A strand surface that mixes glutamates with small hydrophobic patches poses an awkward problem: a binder has to cover the nonpolar parts without stranding a charge away from water. The surface here belonged to peptide methionine sulfoxide reductase from Agrococcus jejuensis, and the binder was a nanobody, numbered sequentially along its chain. All structures, and all verdicts on whether binding improved, worsened or held, came from computation rather than measurement.

Target sequence: MHHDDLDALVDRVPLGWSRHDVDGRAWGLTRVDHAEGRSSTIEGEELGGTGRMSANVWRTASGTHLKPCEMPAEQVLAVLRALPTTD

Starting nanobody: QVQLVESGGGLVQAGGSLRLSCAASGATFRRRLMTWFRQAPGKEREFVAAVGWSSGGTTYLPSVKGRFTISRDNAKNTVYLQMSSLKPEDTAVYYCGGFFSSPDDPNVIKFYWGQGTQVTVSS

Predicted starting complex, target first:
């Protein structure tokens, strides 16, 4: 896990549903936070395509951890890394 | 054979309330988001609310925050949208949706929609 990037990657996804350009393709992502932001669920789909991503993210004292939902972590990370940075 | 069925829509006067339900069959919610979207004629679908696997995790479209409440009952495989202080601009077909494992291949997730339930708010 690339721990030094994960918080920044999650921060690119606003709460609720939002549309993003991911490598030239439109994606819809939904983010919900739990436990006052210590946990996040992010799920997404390529609009008009077959791309999917789903993961939980846990923020603990030992760091931030990605828990993909029935897919490889790189499938989730590839989408998150392609998101525009804020600012 | 994953199915989502919305119900509870109808005609209501502005200021009124409705409770929508979305029952899932063929799959369980578990650690998945469940979402309500809405679509008025000639417009793109619009996110309304999402609820996470924990009862405390919710997020809302800003224009409905404080008026709508999303909740879920995992034992009944059902998600709800309690709508109050309804306005004519809330008129739309409301859909619930979520990701579930495909019944044909449990390693594949797909996004499933219900057929929708009409909400009409008269002025």
């Amino acid at each position: 896990m690339h721990h030094d990037d994960l918080d920044a990657l999650v921060d690119r996804v606003p709460l609720g549903w939002s549309r993003h350009d991911v490598d030239g393709r439109a994606w819809g992502l939904t983010r919900v936070d739990h436990a006052e932001g210590r946990s996040s669920t992010i799920e997404g789909e390529e609009l008009g395509g077959t791309g999917r991503m789903s993961a939980n993210v846990w923020r603990t004292a030992s760091g931030t951890h990605l828990k993909p939902c029935e897919m490889p972590a790189e499938q989730v990370l590839a989408v998150l890394r392609a998101l525009p940075t804020t600012d | 054979q994953v199915q989502l069925v919305e119900s509870g829509g109808g005609l209501v006067q502005a200021g009124g309330s409705l409770r929508l339900s979305c029952a899932a069959s063929g799959a369980t919610f578990r650690r998945r988001l469940m979402t309500w979207f809405r679509q008025a004629p000639g417009k793109e679908r619009e996110f309304v609310a999402a609820v996470g696997w924990s009862s405390g995790g919710t997020t809302y479209l800003p224009s409905v925050k404080g008026r709508f409440t999303i909740s879920r009952d995992n034992a009944k495989n059902t998600v709800y949208l309690q709508m109050s202080s309804l306005k004519p601009e809330d008129t739309a077909v409301y859909y619930c949706g979520g990701f579930f494992s495909s019944p044909d291949d449990p390693n594949v997730i797909k996004f499933y929609w219900g057929q929708g339930t009409q909400v009409t708010v008269s002025s």

In the starting model, the binder's CDR1 lay against target T30, V32, T41 and E43 and reached E70. CDR2 covered target H34 and W58, while CDR3 ran over E43 to E45, R52 and M71. Binder framework residues F37 and F47 rested on target W17. This design was the first reference, and each variant was built from and compared with the best design so far.

R31K with R32K, both in CDR1, was predicted to weaken binding sharply. Binder R32 had formed a salt bridge with target E70, while binder R31 only grazed E43, N56 and W58. The variant had no reliable docked pose. Lysine keeps the charge but lacks arginine's flat, multi-donor guanidinium, so charge alone apparently did not suffice at one or both positions.

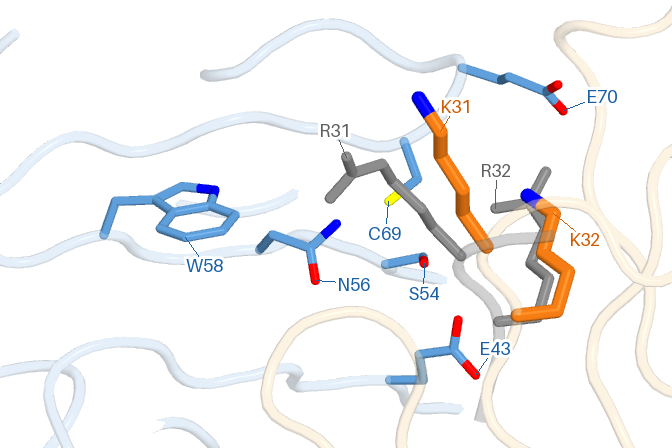
R31K and R32K overlaid on the earlier pose near target E43, N56, W58 and E70, with old side chains gray, new ones orange and target residues blue. Dashes in these pictures mark polar contacts in a single prediction; the text follows the consensus of the predictions, so the two can differ.

With L33I in CDR1 and F99L in CDR3, predicted affinity rose greatly. Binder I33 kept leucine's packing on target T30, V32, T41 and E43, and its backbone hydrogen bond to E43. L99 touched only E43, where phenylalanine had also covered G44, E45 and R52. Binder T59 gained target L15, but binder S54, S101 and I109 lost contacts with H34, E70 and M71, respectively. The contacts did not explain so large a gain. Both substitutions entered the reference.

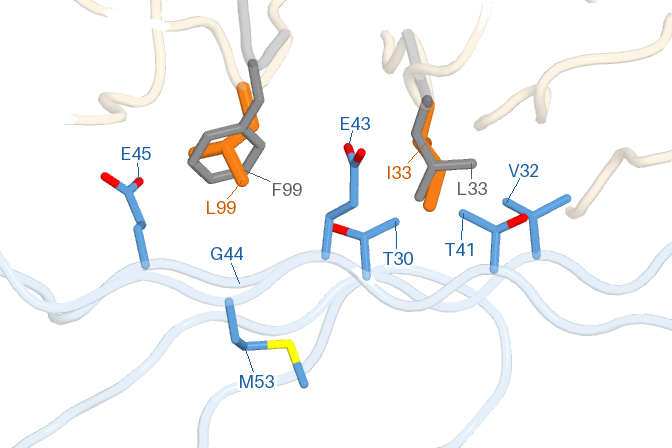
L33I and F99L beside target T30, V32, T41 and E43 to E45.

The CDR3 pair L99Y and F111N came out far behind in the prediction. The pose shifted, and Y99 lay on target E45 instead of E43. Binder F111 had packed on E45, but asparagine found no lasting partner. Losing that ring, adding bulk at 99, or both could have displaced the loop.

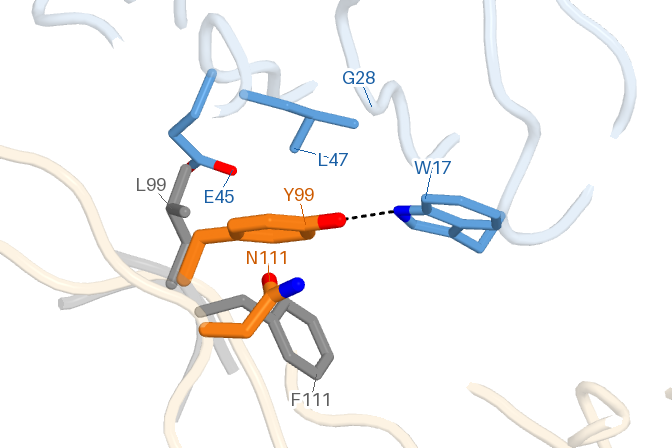
L99Y and F111N near target W17 and E45, with the old binder laid onto the new pose.

Predicted binding was much weaker with G57D in CDR2 and L99N, and the complex could not be modelled with confidence. Binder G57 had skimmed target V32, D33 and H34, so aspartate may have brought like charges together. Asparagine at 99 also replaced the hydrocarbon against target E43 with a polar amide.

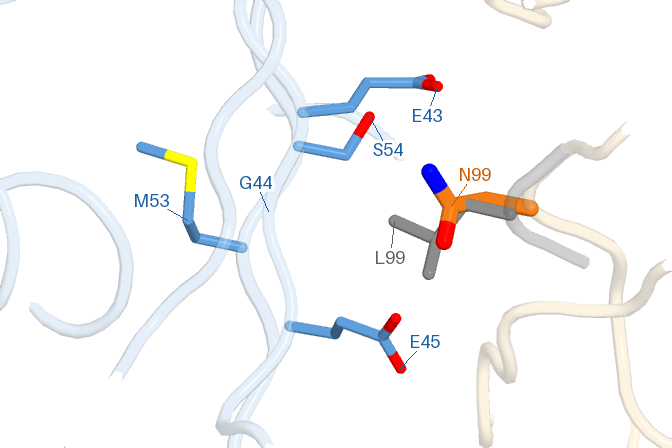
L99N overlaid on the earlier pose near target E43, G44 and E45.

Combining G57D with T58P in CDR2 also lowered predicted affinity steeply. D57 hydrogen-bonded to the backbone of target E36, while P58 lost threonine's light touch on V32 and D33. Binder S54, S101 and I109 gained hydrogen bonds to target H34, E70 and R52, respectively. These additions did not account for the drop; replacing a flexible glycine and adding a rigid proline may have strained the loop.

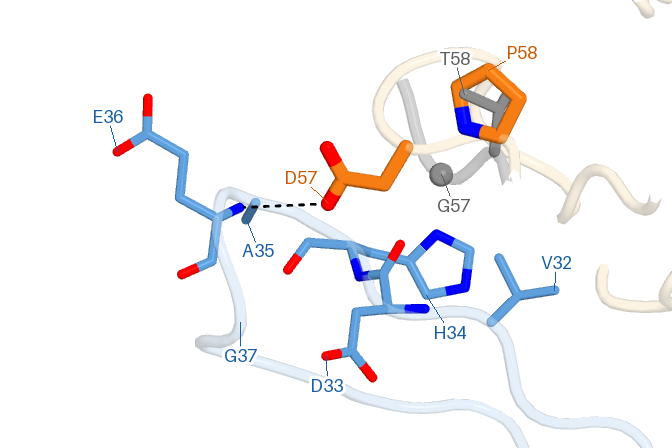
G57D and T58P alongside target V32 through G37.

I33E together with L99F was predicted to weaken binding severely. No dependable pose remained to replace the packing of binder I33 and L99 on target E43. Since the starting design had docked with F99, glutamate was the likelier culprit: it would put a negative charge on the V32 patch, right beside E43.

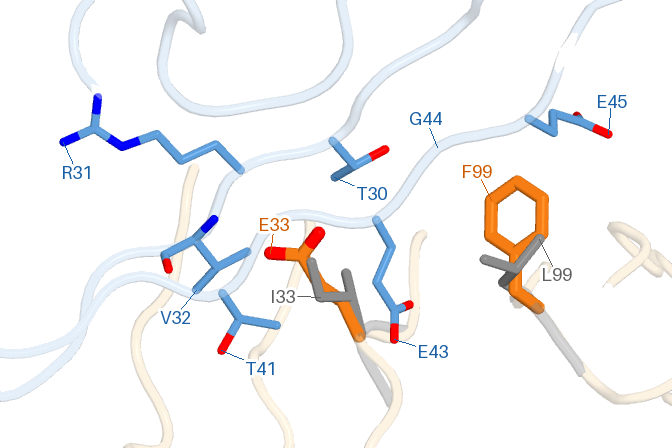
I33E and L99F overlaid on the earlier pose near target T30, V32, T41 and E43.

S54Y in CDR2 and I109L in CDR3 left predicted binding essentially unchanged. Binder S54 had barely reached target H34, whereas tyrosine packed on H34, A35 and W58 and made a backbone hydrogen bond to H34. Binder S55 also bonded to the A35 backbone. Meanwhile, L109 only brushed target R52, on which isoleucine had packed. A gain and a loss may have cancelled, and neither substitution was kept.

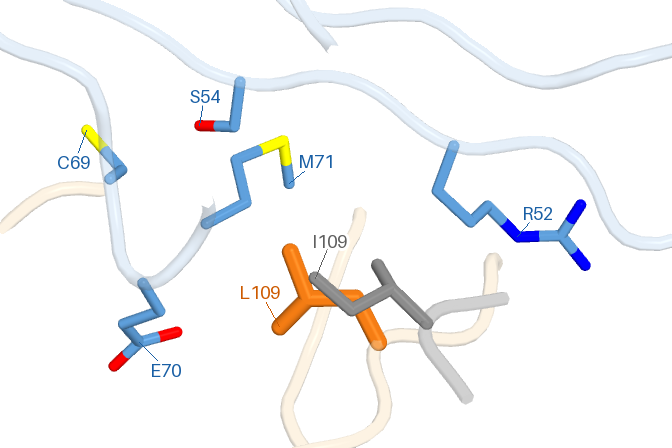
I109L near target R52, E70 and M71.

On its own, I33R made predicted affinity fall drastically. Isoleucine had fitted against target T30, V32, T41 and E43, but arginine gave no credible pose. Although the nearby glutamate offered an opposite charge, this spot seemed to need a compact nonpolar side chain.

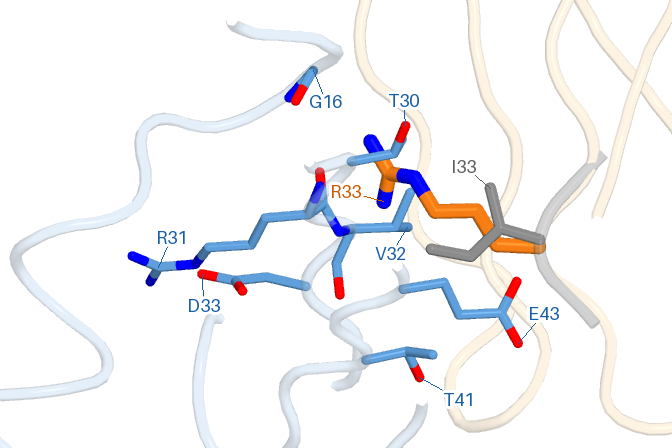
I33R overlaid on the earlier pose among target T30, V32, T41 and E43.

The variant carrying L99G and I109L finished far behind in the prediction. The leucine at 99 had rested on target E43 and the isoleucine at 109 on R52, and without them the docking was uncertain. L109 had been tolerated alongside Y54, which pointed toward glycine, since it removes the side chain and loosens the backbone.

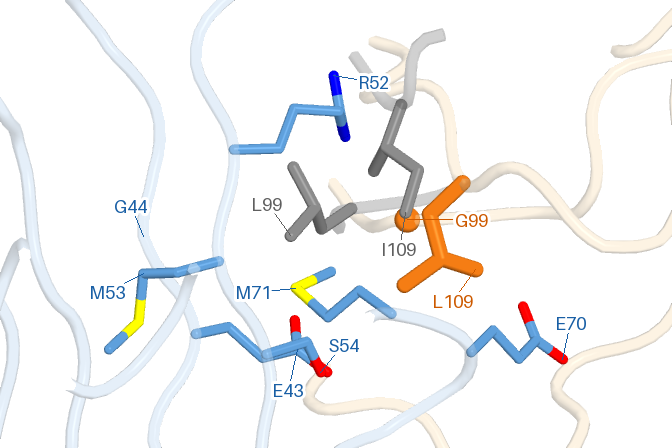
L99G and I109L near target E43, R52 and M71.

A50N in CDR2 plus L99N gave much weaker predicted binding, with no trustworthy pose. Binder A50 had sat just within reach of target T30 and V32, where a larger polar group might fit poorly. N99 again gave up leucine's nonpolar contact with target E43, though its effect could not be separated from its partner's.

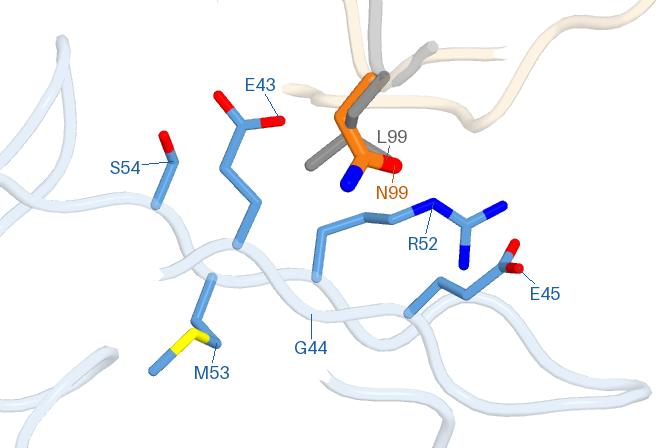
L99N near target E43, E45 and R52.

Predicted affinity dropped heavily with R32G and S54R. In the reference, binder R32 made salt bridges to target E43 and E70, and binder S54 lay at the edge of H34. The variant had no convincing placement. Glycine could not reach either glutamate, and a long cation may have been awkward beside the histidine.

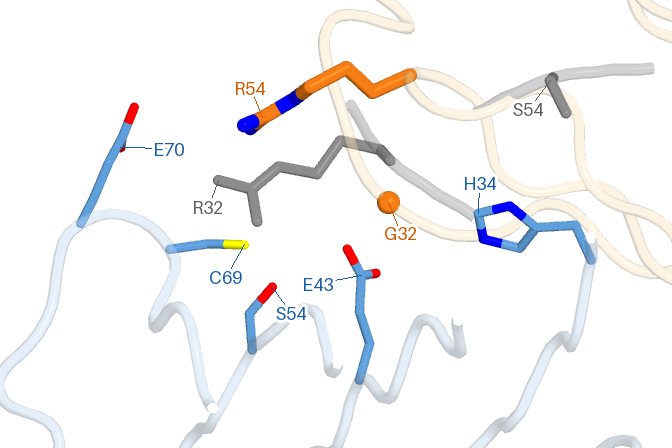
R32G and S54R overlaid on the earlier pose near target H34, E43 and E70.

G56N in CDR2 with F111Y in CDR3 was predicted to strengthen binding. Binder N56 only grazed target D33, as glycine had, and Y111 packed on E45, as phenylalanine had. A hydroxyl on the ring might suit those charged surroundings, but no new contact explained the gain or showed which substitution produced it. Both were carried into the reference.

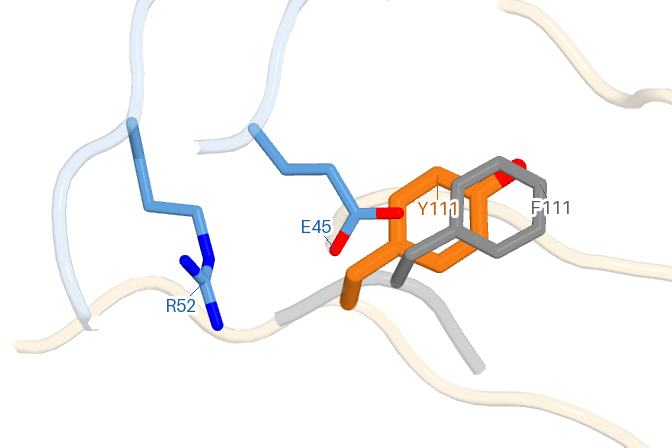
F111Y beside target E45 and R52.

In this updated background, I33R again came out far behind in the prediction. Isoleucine's fit on target T30, V32, T41 and E43 gave way to an unresolved pose, reinforcing the inference that a long, charged side chain did not belong there.

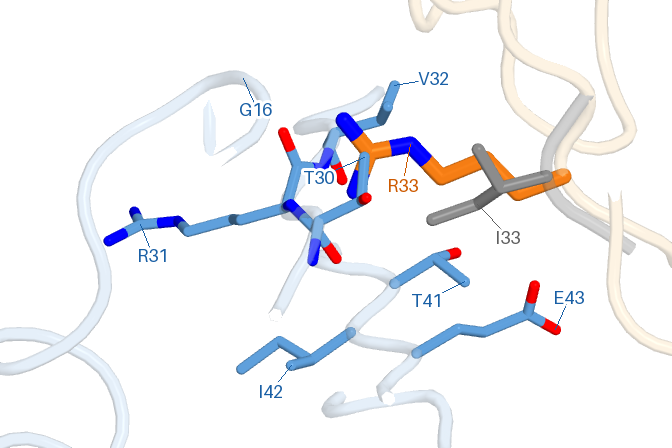
I33R overlaid on the earlier pose near target T30, V32, T41 and E43.

With L99F alone, predicted binding was weaker. In this reference, leucine packed on target E43 and R52, and phenylalanine added G44 and E45. Binder S54 also gained a hydrogen bond to H34, and I109 reached M71. Broader contact thus did not help, perhaps because the ring shielded the glutamates from water without compensating them. This suggested that F99L had contributed to the earlier gain.

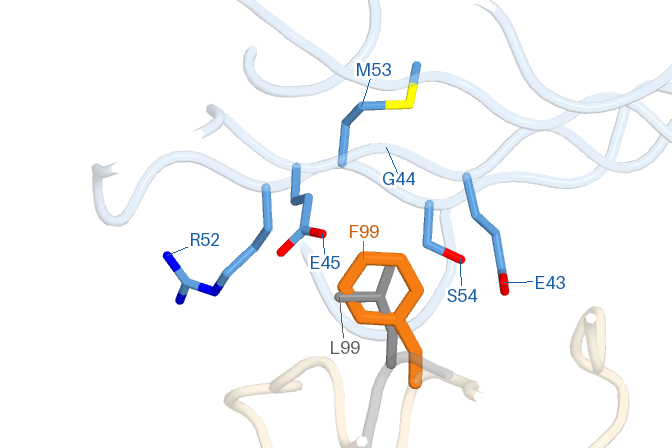
L99F against target E43, G44, E45 and R52.

The single substitution R32H raised predicted affinity. Arginine had formed salt bridges with target E43 and E70 and a hydrogen bond to target S54. Histidine hydrogen-bonded to both glutamates and packed on E43, while binder S54 gained a hydrogen bond to H34 and I109 contacted M71. A shorter, less flexible side chain may have served the acidic pair at a lower entropic cost. H32 joined the reference.

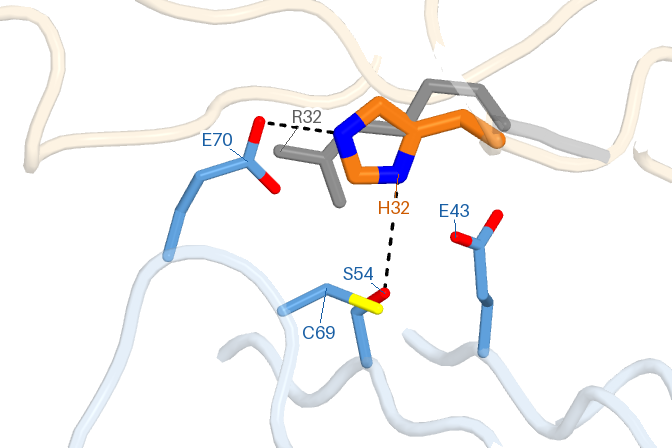
R32H near target E43, S54 and E70.

I33F in CDR1 with S101D in CDR3 was predicted to weaken binding greatly, leaving no well-defined complex. Phenylalanine may have been too large for isoleucine's place by target V32 and T41. Binder S101 had hydrogen-bonded to target E70, which aspartate would tend to repel. Either could have been enough.

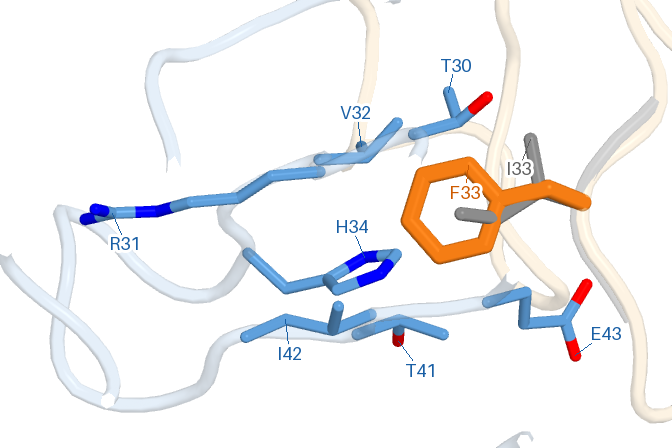
I33F overlaid on the earlier pose near target T30, V32, T41 and E43.

For G57W with L99Y, predicted affinity fell a long way, and no pose was secure. Tryptophan added considerable bulk where binder G57 had passed close to target V32, D33 and H34. Tyrosine again put a ring where leucine had packed on target E43, so crowding was plausible at both places.

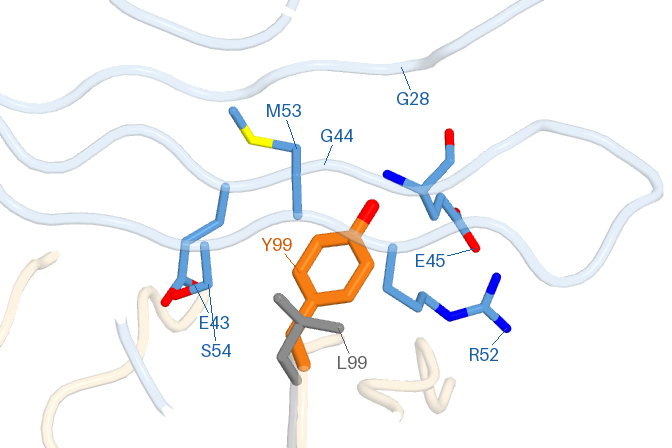
L99Y overlaid on the earlier pose near target E43, E45 and R52.

The best design overall carried R32H, L33I, G56N, F99L and F111Y. Its modelled interface was confident, and its predicted binding was far stronger than that of the starting nanobody.

Final sequence: QVQLVESGGGLVQAGGSLRLSCAASGATFRRHIMTWFRQAPGKEREFVAAVGWSSNGTTYLPSVKGRFTISRDNAKNTVYLQMSSLKPEDTAVYYCGGLFSSPDDPNVIKYYWGQGTQVTVSS

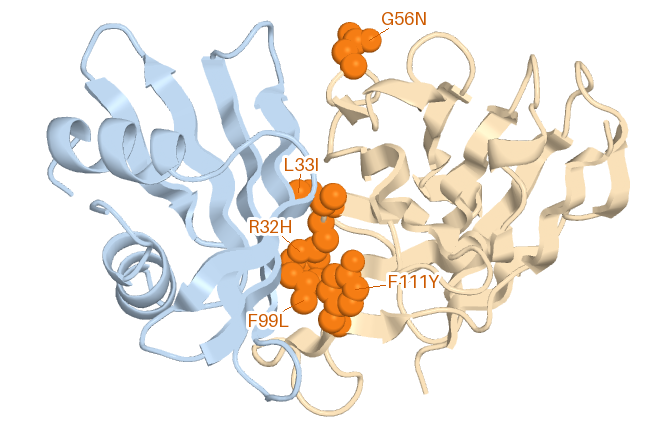
The final complex, with the target pale blue, the binder pale orange and side chains that differ from the start as orange spheres.

For this target, the predictions favored a compact aliphatic side chain at binder position 33, isoleucine in the best design, covering target T30, V32, T41 and E43. They preferred leucine to phenylalanine at 99, and histidine to arginine at 32 for hydrogen bonding to target E43 and E70. The best design also kept binder S101 on E70, I109 on R52 and M71, and an aromatic ring at 111 on E45. Binder W53 on target H34 and W58, and F37 and F47 on W17, supported the interface but were never varied.

The clearest thing to avoid was arginine at 33. Evidence from paired substitutions also argued, less firmly, against glutamate or a ring at 33, polar residues or glycine at 99, aspartate at 101, and replacing binder G57. Overall, the predictions favored well-fitted side chains and neutral hydrogen-bond donors around the target's glutamates over extra bulk or charge.